User: The target is a putative pterin-4-alpha-carbinolamine dehydratase: MIHKLTSEERSTQIGQLNGWQAARGRDAIQRQYQFADFNEAFGFMTRVAIKAQEMDHHPEWFNVYNKVEITLSTHEADGVTERDIKLARFIDEVAKSIQGA
The starting antibody Fv is: VH: DVQLQESGPSLVKPSQTLSLTCSVTGDSIKRGLWSWIRKFPGNRLEYMGFVLYQGMTFYNPSLKSRISITRDTSKNQYYLDLNSVTTEDTATYYCANIVYGYWGQGTLVTVSA VL: DIVLTQSPATLSVTPGNSVSLSCRASQSISNALHWYQQKSHESPRLLIKYASELISGIPSRFSGSGSGTDFTLSINSVETEDFGMYFCQQFFLLPFTFGGGTKLEIK

The two are predicted to dock like this:
């Protein structure tokens, strides 16, 4: 059973996430990441994909060289759910482990 | 119940292309990450590459220019092509999904004249 | 490439005793490490994911610990079915790499 967050719940969760923003014109959250090179960016995306398959919840993303834009929303709920928030937190931890090393 | 099964030749001559098929049942290869891994004589494992959802691929730099991984989502199969093989490519080849830890049974490919 | 060094290369043990297998990474890999078992004539079997998370269906005598660069697979009271090769594999950065393995054999 997938529950779409209310506007208040979404705003609260976005405020607790570092760097995630509501997507323009859509019930989704998004964030951009920049890495040192393509190898780091693709390694980041691969670690995200591993978690996504585990959760059966895959992000929408766009990559150009060292930049990755990730958009999260739950298609079945037509909006942001707690699954998106969980994945967003994981993605931030992966990025931190790579960039903060 | 995800199952992976390798198929292809067991003997390939030097300079030829090694071509293998991985048939997947119980999950869609449109999602997640699907890999080729090989084990050399002497138990050394090498991660050859993978295909991600949306079709992006990674190839180990040690194999760059010789390796290609493709897929046919309508057949739920993905493929390995390794060009210009030498006897050093003799190994057991596995298709695998490391997220769940599912591996095929492996297929020994011998490269010999 | 991130190098994983497994030690010892061979570990001889009498069933019933406990053992620890080491995997050391050439740089921090956080907890992005899997442990596999491979018995003769079988495919690798995932035992532990993310350094310490036991896979469903794997006996509780297996456990994993560590983070960063030093990782340990522990087998409490080794059984005869546990003999075989053990590999660690990192998925922190590409290319993903494996350790050289530890052979666990009967003493």
């Amino acid at each position: 059973m997938i529950h779409k967050l209310t506007s208040e719940e979404r705003s609260t969760q976005i405020g607790q996430l570092n760097g995630w923003q509501a997507a323009r014109g859509r019930d989704a959250i998004q964030r951009q990441y920049q890495f040192a090179d393509f190898n780091e960016a693709f390694g980041f995306m691969t670690r995200v994909a591993i978690k996504a398959q585990e959760m059966d919840h895959h992000p929408e993303w766009f990559n150009v060289y060292n930049k990755v834009e990730i958009t999260l929303s739950t298609h079945e709920a037509d909006g942001v759910t707690e699954r998106d928030i969980k994945l967003a937190r994981f993605i931030d931890e992966v990025a931190k482990s790579i960039q903060g090393a | 119940d995800v199952q992976l099964q390798e198929s292809g030749p067991s003997l390939v001559k030097p300079s030829q292309t090694l071509s293998l098929t991985c048939s997947v049942t119980g999950d869609s290869i449109k999602r997640g990450l699907w890999s080729w891994i090989r084990k050399f004589p002497g138990n050394r494992l090498e991660y050859m590459g993978f295909v991600l959802y949306q079709g992006m691929t990674f190839y180990n730099p040690s194999l760059k220019s010789r390796i290609s991984i493709t897929r046919d989502t309508s057949k739920n199969q993905y493929y390995l092509d390794l060009n210009s093989v030498t006897t050093e490519d003799t190994a057991t080849y596995y298709c695998a999904n490391i997220v769940y830890g599912y591996w095929g049974q492996g297929t020994l490919v011998t490269v010999s004249a | 490439d991130i190098v994983l060094t497994q030690s010892p290369a061979t570990l001889s043990v009498t069933p019933g005793n406990s053992v620890s297998l080491s995997c050391r990474a050439s740089q921090s890999i956080s907890n992005a490490l899997h442990w596999y078992q491979q018995k003769s004539h079988e495919s690798p079997r995932l035992l532990i994911k993310y350094a310490s998370e036991l896979i469903s269906g794997i006996p509780s005598r297996f456990s994993g610990s560590g983070s960063g660069t030093d990782f340990t697979l522990s087998i409490n009271s080794v059984e005869t079915e546990d003999f075989g090769m053990y590999f660690c594999q990192q998925f922190f950065l590409l290319p993903f790499t494996f350790g050289g393995g530890t052979k666990l054999e009967i003493k």
How does it sit?

Model: Both chains cover a target helix running past Phe42, Thr46 and Ile50, while heavy-chain loops also reach target His58 and Trp61. Numbering is sequential along each chain. All structures and changes in binding here are computed, not measured.

User: Light-chain Ala32 grazes target Arg47. What does A32M do?

Model: The variant underperforms in silico. Methionine packs against Arg47, but the extra contact brings no benefit, perhaps because space is tight.

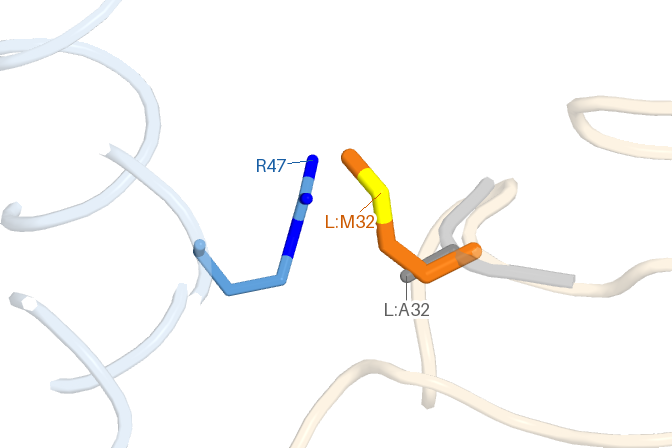
Light-chain A32M by target Arg47, with the old side chain gray, the new one orange and target residues blue. These views use one predicted model apiece and draw its polar contacts as dashes; only those that persist from model to model count as bonds in the text.

User: And heavy-chain M56Q+T57I? Met56 rests on target Phe42 and Met45, and Thr57 brushes Phe42.

Model: Predicted binding is about the same, so the template stays. Gln56 lies against Phe42 and Trp61, apparently a fair trade, and Ile57 remains peripheral.

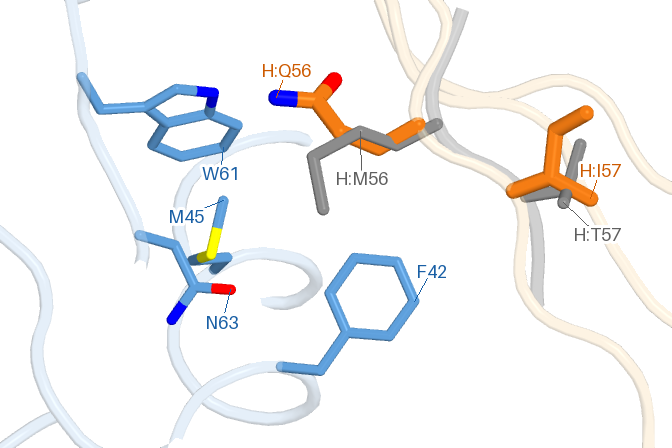
Heavy-chain M56Q+T57I with target Phe42, Met45, Trp61 and Asn63.

User: What about heavy-chain Q54N+V99L+Y100F? Gln54 hydrogen-bonds to target Trp61, Val99 contacts Ile50, Gln53 and Glu54, and Tyr100 meets Gln53.

Model: It is predicted to bind far worse, with no reliable placement. Shortening a hydrogen-bonding side chain or reshaping CDR-H3 could each be responsible.

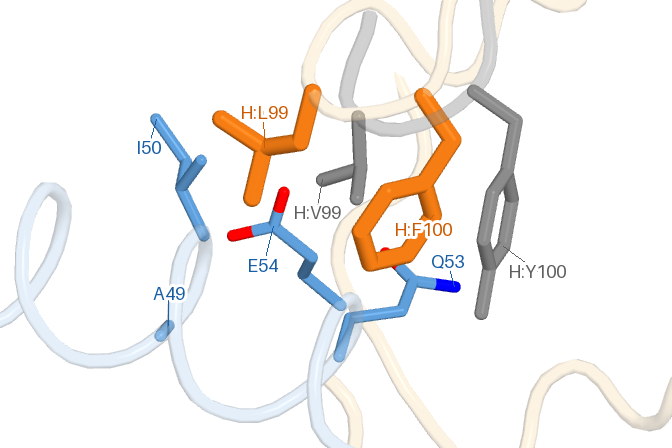
Heavy-chain V99L+Y100F, overlaid on the template's pose, with target Ala49, Ile50, Gln53 and Glu54.

User: What about heavy-chain L52F+M56Q+V99I? Leu52 touches target Phe42 and Trp61, Met56 touches Phe42 and Met45, and Val99 touches Ile50, Gln53 and Glu54.

Model: The modelled interface improves, making this the template. The pose shifts: Phe52 covers Phe42 and Met45, Ile99 meets Ala49, Ile50 and Gln53, and Gln56 has no stable partner. Heavy-chain Arg31 and Gly32 release target Asp56 and His58, while heavy-chain Leu33 and Phe50 reach Phe42, and light-chain Ser30 hydrogen-bonds to Arg47. Fuller hydrophobic packing may outweigh the lost polar contacts, though no single edit can be credited.

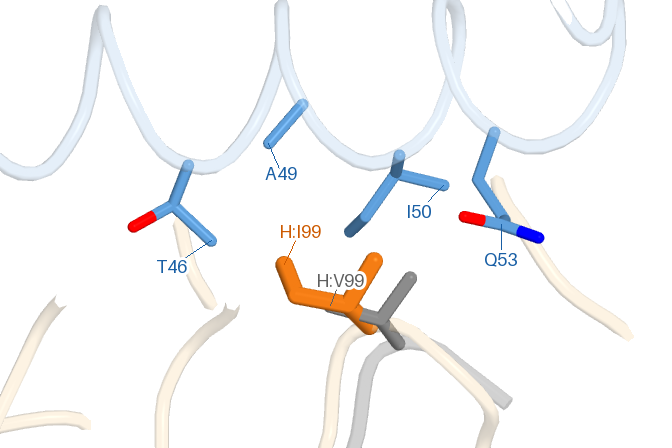
Heavy-chain V99I, with the old binder overlaid on the new pose, beside target Thr46, Ala49, Ile50 and Gln53.

User: Light-chain Leu94 nestles against target Phe38, Asn39 and Phe42, with backbone hydrogen bonds to Asn39. How does L94F fare?

Model: The calculation strongly disfavors it. Phe94 keeps Asn39 but loses both aromatic partners and one hydrogen bond, suggesting that a ring fits this spot poorly.

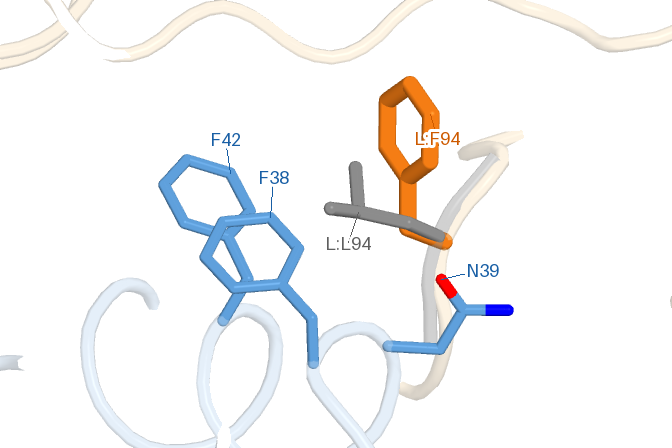
Light-chain L94F with target Phe38, Asn39 and Phe42.

User: And light-chain N31D+F91I? Asn31 skims target Arg47, and Phe91 lies across Thr46, Arg47 and Ile50.

Model: The variant underperforms badly in silico and finds no convincing pose. An acid near Arg47 looks complementary, so losing the ring may be the cause, but the edits are not separated.

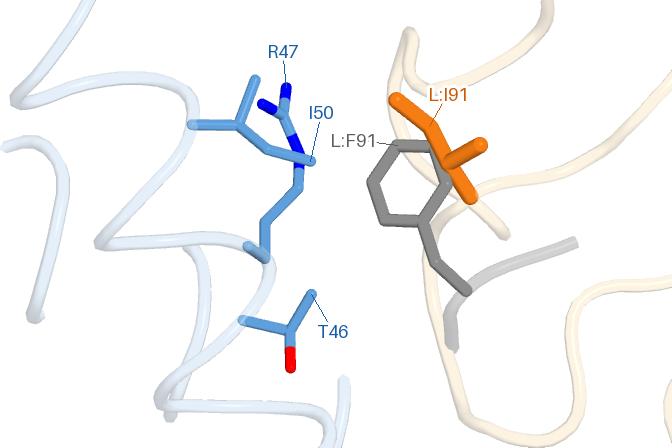
Light-chain F91I with target Thr46, Arg47 and Ile50.

User: Light-chain Phe96 leans on target Thr46. What happens with F96D?

Model: Predicted binding falls sharply, and the placement becomes uncertain. Aspartate probably removes nonpolar packing and puts a charge where burial is costly.

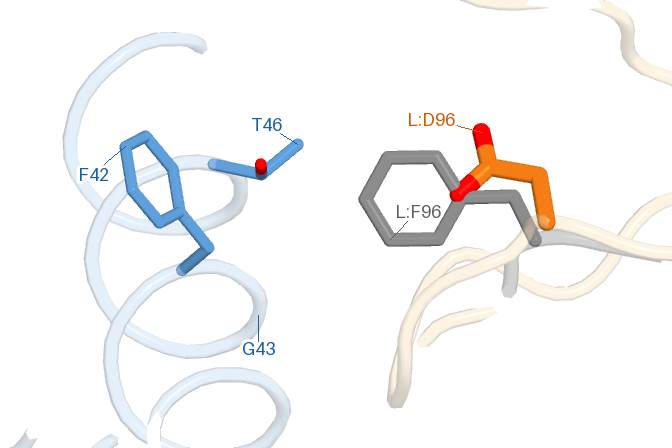
Light-chain F96D with target Phe42, Gly43 and Thr46.

User: How about light-chain F92P+L94Y+F96M? Phe92 contacts target Arg47 and Ile98, Leu94 contacts Phe38, Asn39 and Phe42, and Phe96 contacts Thr46.

Model: This is heavily disfavored by the calculation, with no dependable pose. Two rings disappear, proline constrains CDR-L3, and position 94 again receives an aromatic; any of these might hurt.

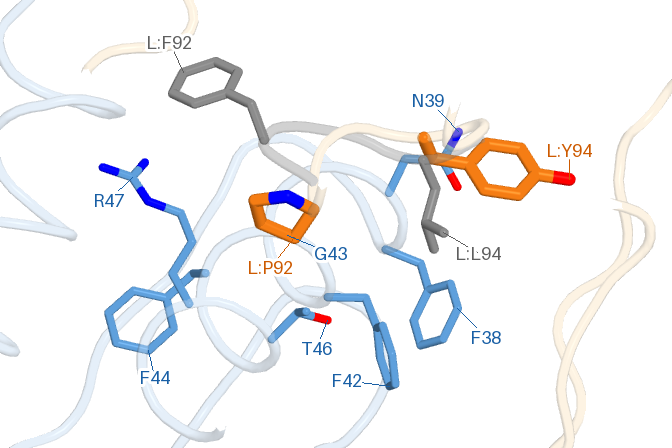
Light-chain F92P+L94Y, overlaid on the template's pose, with target Phe38, Asn39, Phe42 and Arg47.

User: What does light-chain F91S do, replacing the ring on target Thr46, Arg47 and Ile50?

Model: It is predicted to bind worse. The antibody adopts a different pose, where Ser91 hydrogen-bonds to target Gln13 and Gln16. The ring likely helps anchor the template's pose.

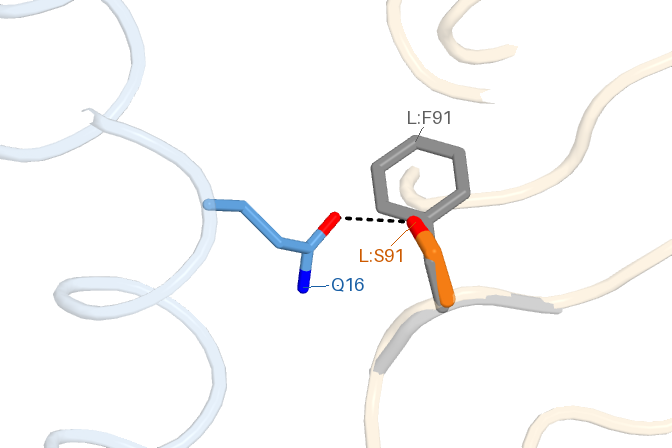
Light-chain F91S, with the old binder overlaid on the new pose, beside target Gln16.

User: Heavy-chain Leu33 sits on target Phe42. What about L33R?

Model: The modelled interface deteriorates severely. The antibody relocates, with Arg33 against target Gly15 and hydrogen-bonded to Gln16. A long, charged side chain presumably suits the Phe42 patch poorly.

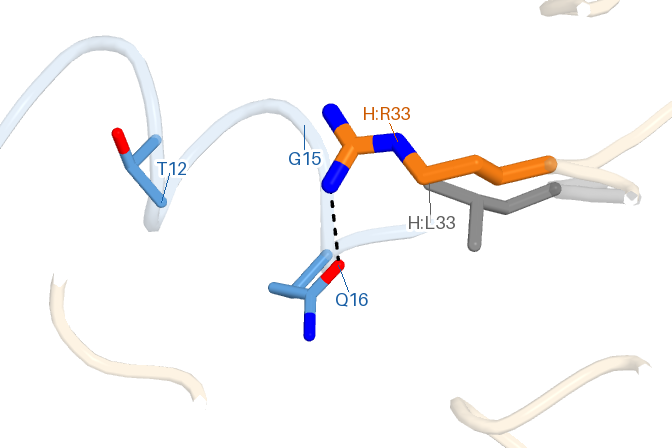
Heavy-chain L33R, with the old binder overlaid on the new pose, beside target Thr12, Gly15 and Gln16.

User: And heavy-chain F52Y + light-chain S30R? Phe52 covers target Phe42 and Met45, and Ser30 hydrogen-bonds to Arg47.

Model: That pair is predicted to bind much worse. Tyr52 loses Met45, Arg30 turns to the backbone of target Ser97, and light-chain Leu94 loses a hydrogen bond to Asn39. A hydroxyl in a nonpolar patch and a positive charge near Arg47 are both plausible causes.

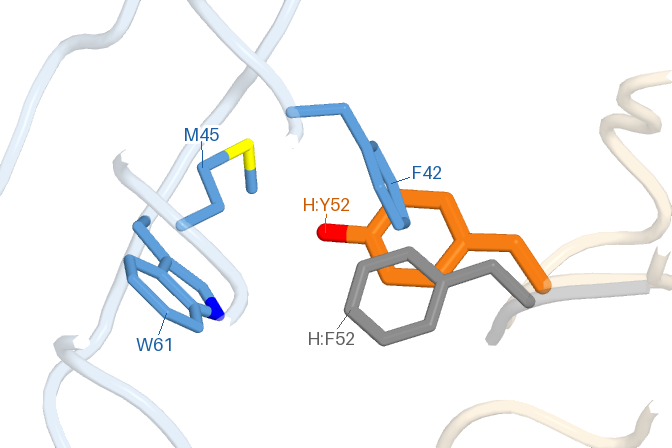
Heavy-chain F52Y with target Phe42, Met45 and Trp61.

User: What of heavy-chain Y53L + light-chain S30H+F91L? Tyr53 grazes target Trp61, Ser30 bonds to Arg47, and Phe91 spans Thr46, Arg47 and Ile50.

Model: The variant greatly underperforms in silico, without a trustworthy pose. That fits a need for a ring at 91, although the other edits may contribute.

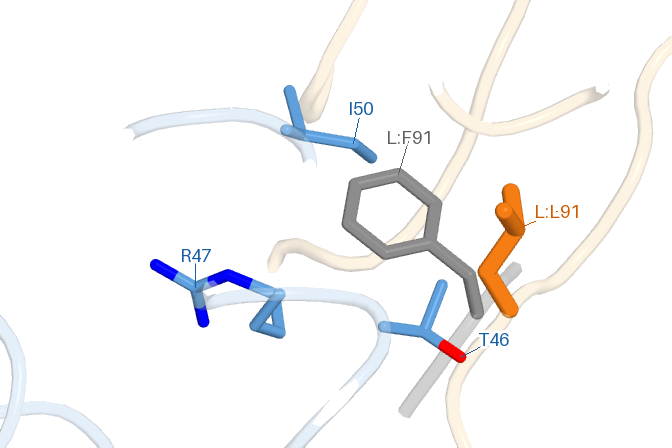
Light-chain F91L with target Thr46, Arg47 and Ile50.

User: Heavy-chain Thr57 now has no consistent target contact. What does T57I do alone?

Model: It outperforms the template in silico and replaces it. Ile57 only brushes target Phe38, but heavy-chain Gln54 gains a hydrogen bond to the Trp61 backbone, and Gln56 settles on Phe38 and Phe42. The effect seems indirect, perhaps a repositioning of CDR-H2. It may also depend on context, since the edit showed no gain when paired with M56Q in the starting design.

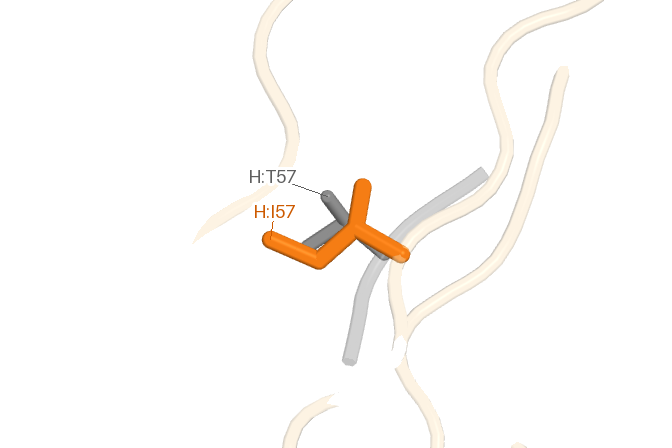
Heavy-chain T57I, with no target residue near enough to draw.

User: And light-chain K49R+F92V+P95V? Lys49 forms a salt bridge with target Glu54, Phe92 contacts Arg47 and Ile98, and Pro95 skims Asn39.

Model: Predicted binding drops steeply, and no clear pose emerges. Arginine preserves the charge, so the lost ring or loop-shaping proline seems likelier to blame.

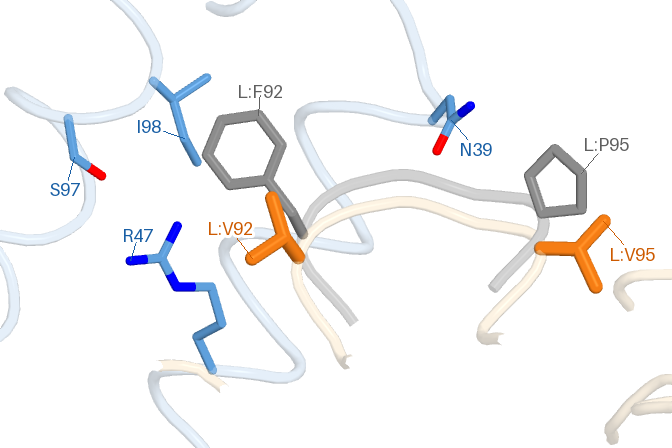
Light-chain F92V+P95V with target Asn39, Arg47, Ser97 and Ile98.

User: What about light-chain F91Y+L93Q? Phe91 lies on target Thr46, Arg47 and Ile50, and Leu93 on Asn39 and Glu40.

Model: The calculation favors this variant, which becomes the template. Tyr91 keeps all three contacts, while Gln93 only lightly touches Asn39, Glu40 and Gly43. Light-chain Tyr50 gives up packing on Arg47 and gains a hydrogen bond to the target Lys51 backbone. Glutamine may suit its polar neighbors better than leucine, but either edit could carry the gain.

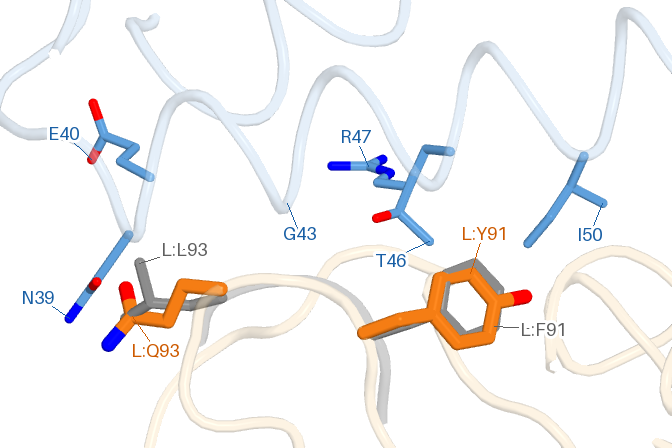
Light-chain F91Y+L93Q with target Asn39, Glu40, Thr46, Arg47 and Ile50.

User: Heavy-chain Phe58 rests against target Phe38. How does F58L do?

Model: The calculation sees little difference, so the template stands. Leu58 reaches Phe38 and Phe42, and heavy-chain Ile98 and light-chain Phe96 add helix contacts, but heavy-chain Phe52, Tyr53 and Gln54 lose Trp61. Gains and losses appear to cancel.

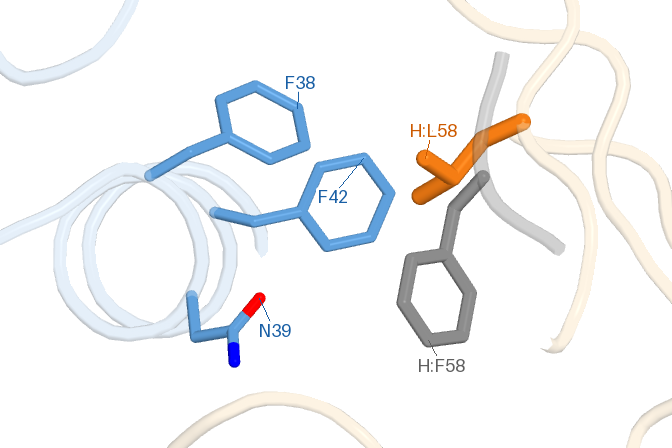
Heavy-chain F58L with target Phe38, Asn39 and Phe42.

User: And light-chain Y91R, where tyrosine covers target Thr46, Arg47 and Ile50?

Model: It is predicted to bind far worse, with no credible placement. Arginine sacrifices the aromatic ring and probably repels Arg47.

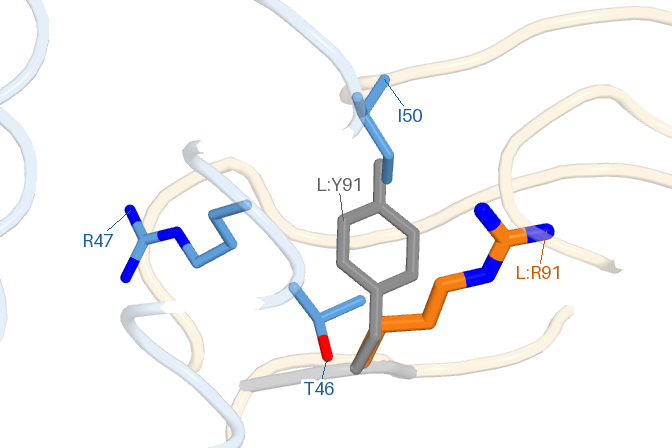
Light-chain Y91R, overlaid on the template's pose, with target Thr46, Arg47 and Ile50.

User: What about heavy-chain Y53W + light-chain A32P? Tyr53 hydrogen-bonds to target Trp61, and Ala32 packs against Arg47.

Model: The modelled interface deteriorates sharply. Trp53 trades the hydrogen bond for packing on target His58, Pro59 and Trp61, Pro32 keeps Arg47, and heavy-chain Ile99 loses Thr46. The lost bond or proline's backbone constraint may be responsible.

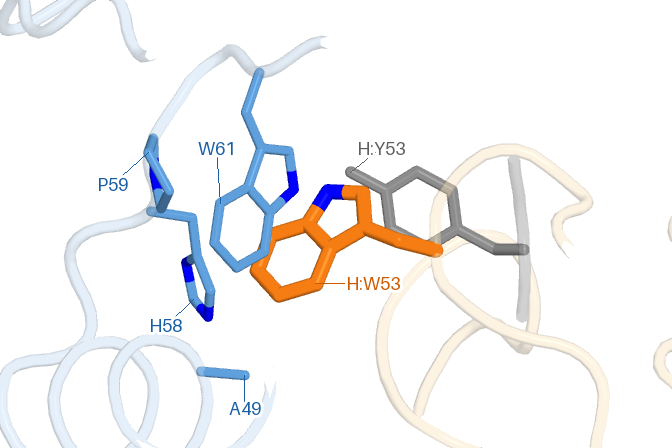
Heavy-chain Y53W with target Ala49, His58, Pro59 and Trp61.

User: Which design is best overall, and what does this target want?

Model: The best carries heavy-chain L52F+M56Q+T57I+V99I and light-chain F91Y+L93Q, and is predicted to bind far better than the start: VH: DVQLQESGPSLVKPSQTLSLTCSVTGDSIKRGLWSWIRKFPGNRLEYMGFVFYQGQIFYNPSLKSRISITRDTSKNQYYLDLNSVTTEDTATYYCANIIYGYWGQGTLVTVSA VL: DIVLTQSPATLSVTPGNSVSLSCRASQSISNALHWYQQKSHESPRLLIKYASELISGIPSRFSGSGSGTDFTLSINSVETEDFGMYFCQQYFQLPFTFGGGTKLEIK

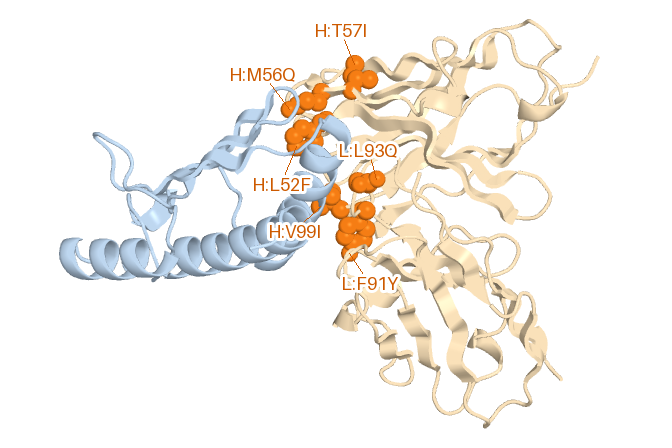
The final complex, with the target pale blue, the binder pale orange and side chains differing from the start as orange spheres.

The predictions favor nonpolar cover for the target helix. Around target Phe38, Phe42 and Met45, that means leucine at heavy-chain 33 and light-chain 94, phenylalanine at heavy-chain 52, and phenylalanine or leucine at heavy-chain 58. Along Thr46, Arg47 and Ile50, they favor an aromatic at light-chain 91, supported by light-chain Phe92 and Phe96 and heavy-chain Ile99. Heavy-chain Ile57 seems to help indirectly.

Polar contacts line the rim: heavy-chain Tyr53 and Gln54 bond to target Trp61, heavy-chain Gln56 to Asn63, light-chain Ser30 to Arg47, and light-chain Lys49 to Glu54. Their individual worth is untested.

The predictions disfavor charges at heavy-chain 33 and light-chain 91 or 96, a ring at light-chain 94, extra bulk at light-chain 32, and stripping CDR-L3 of its aromatic side chains.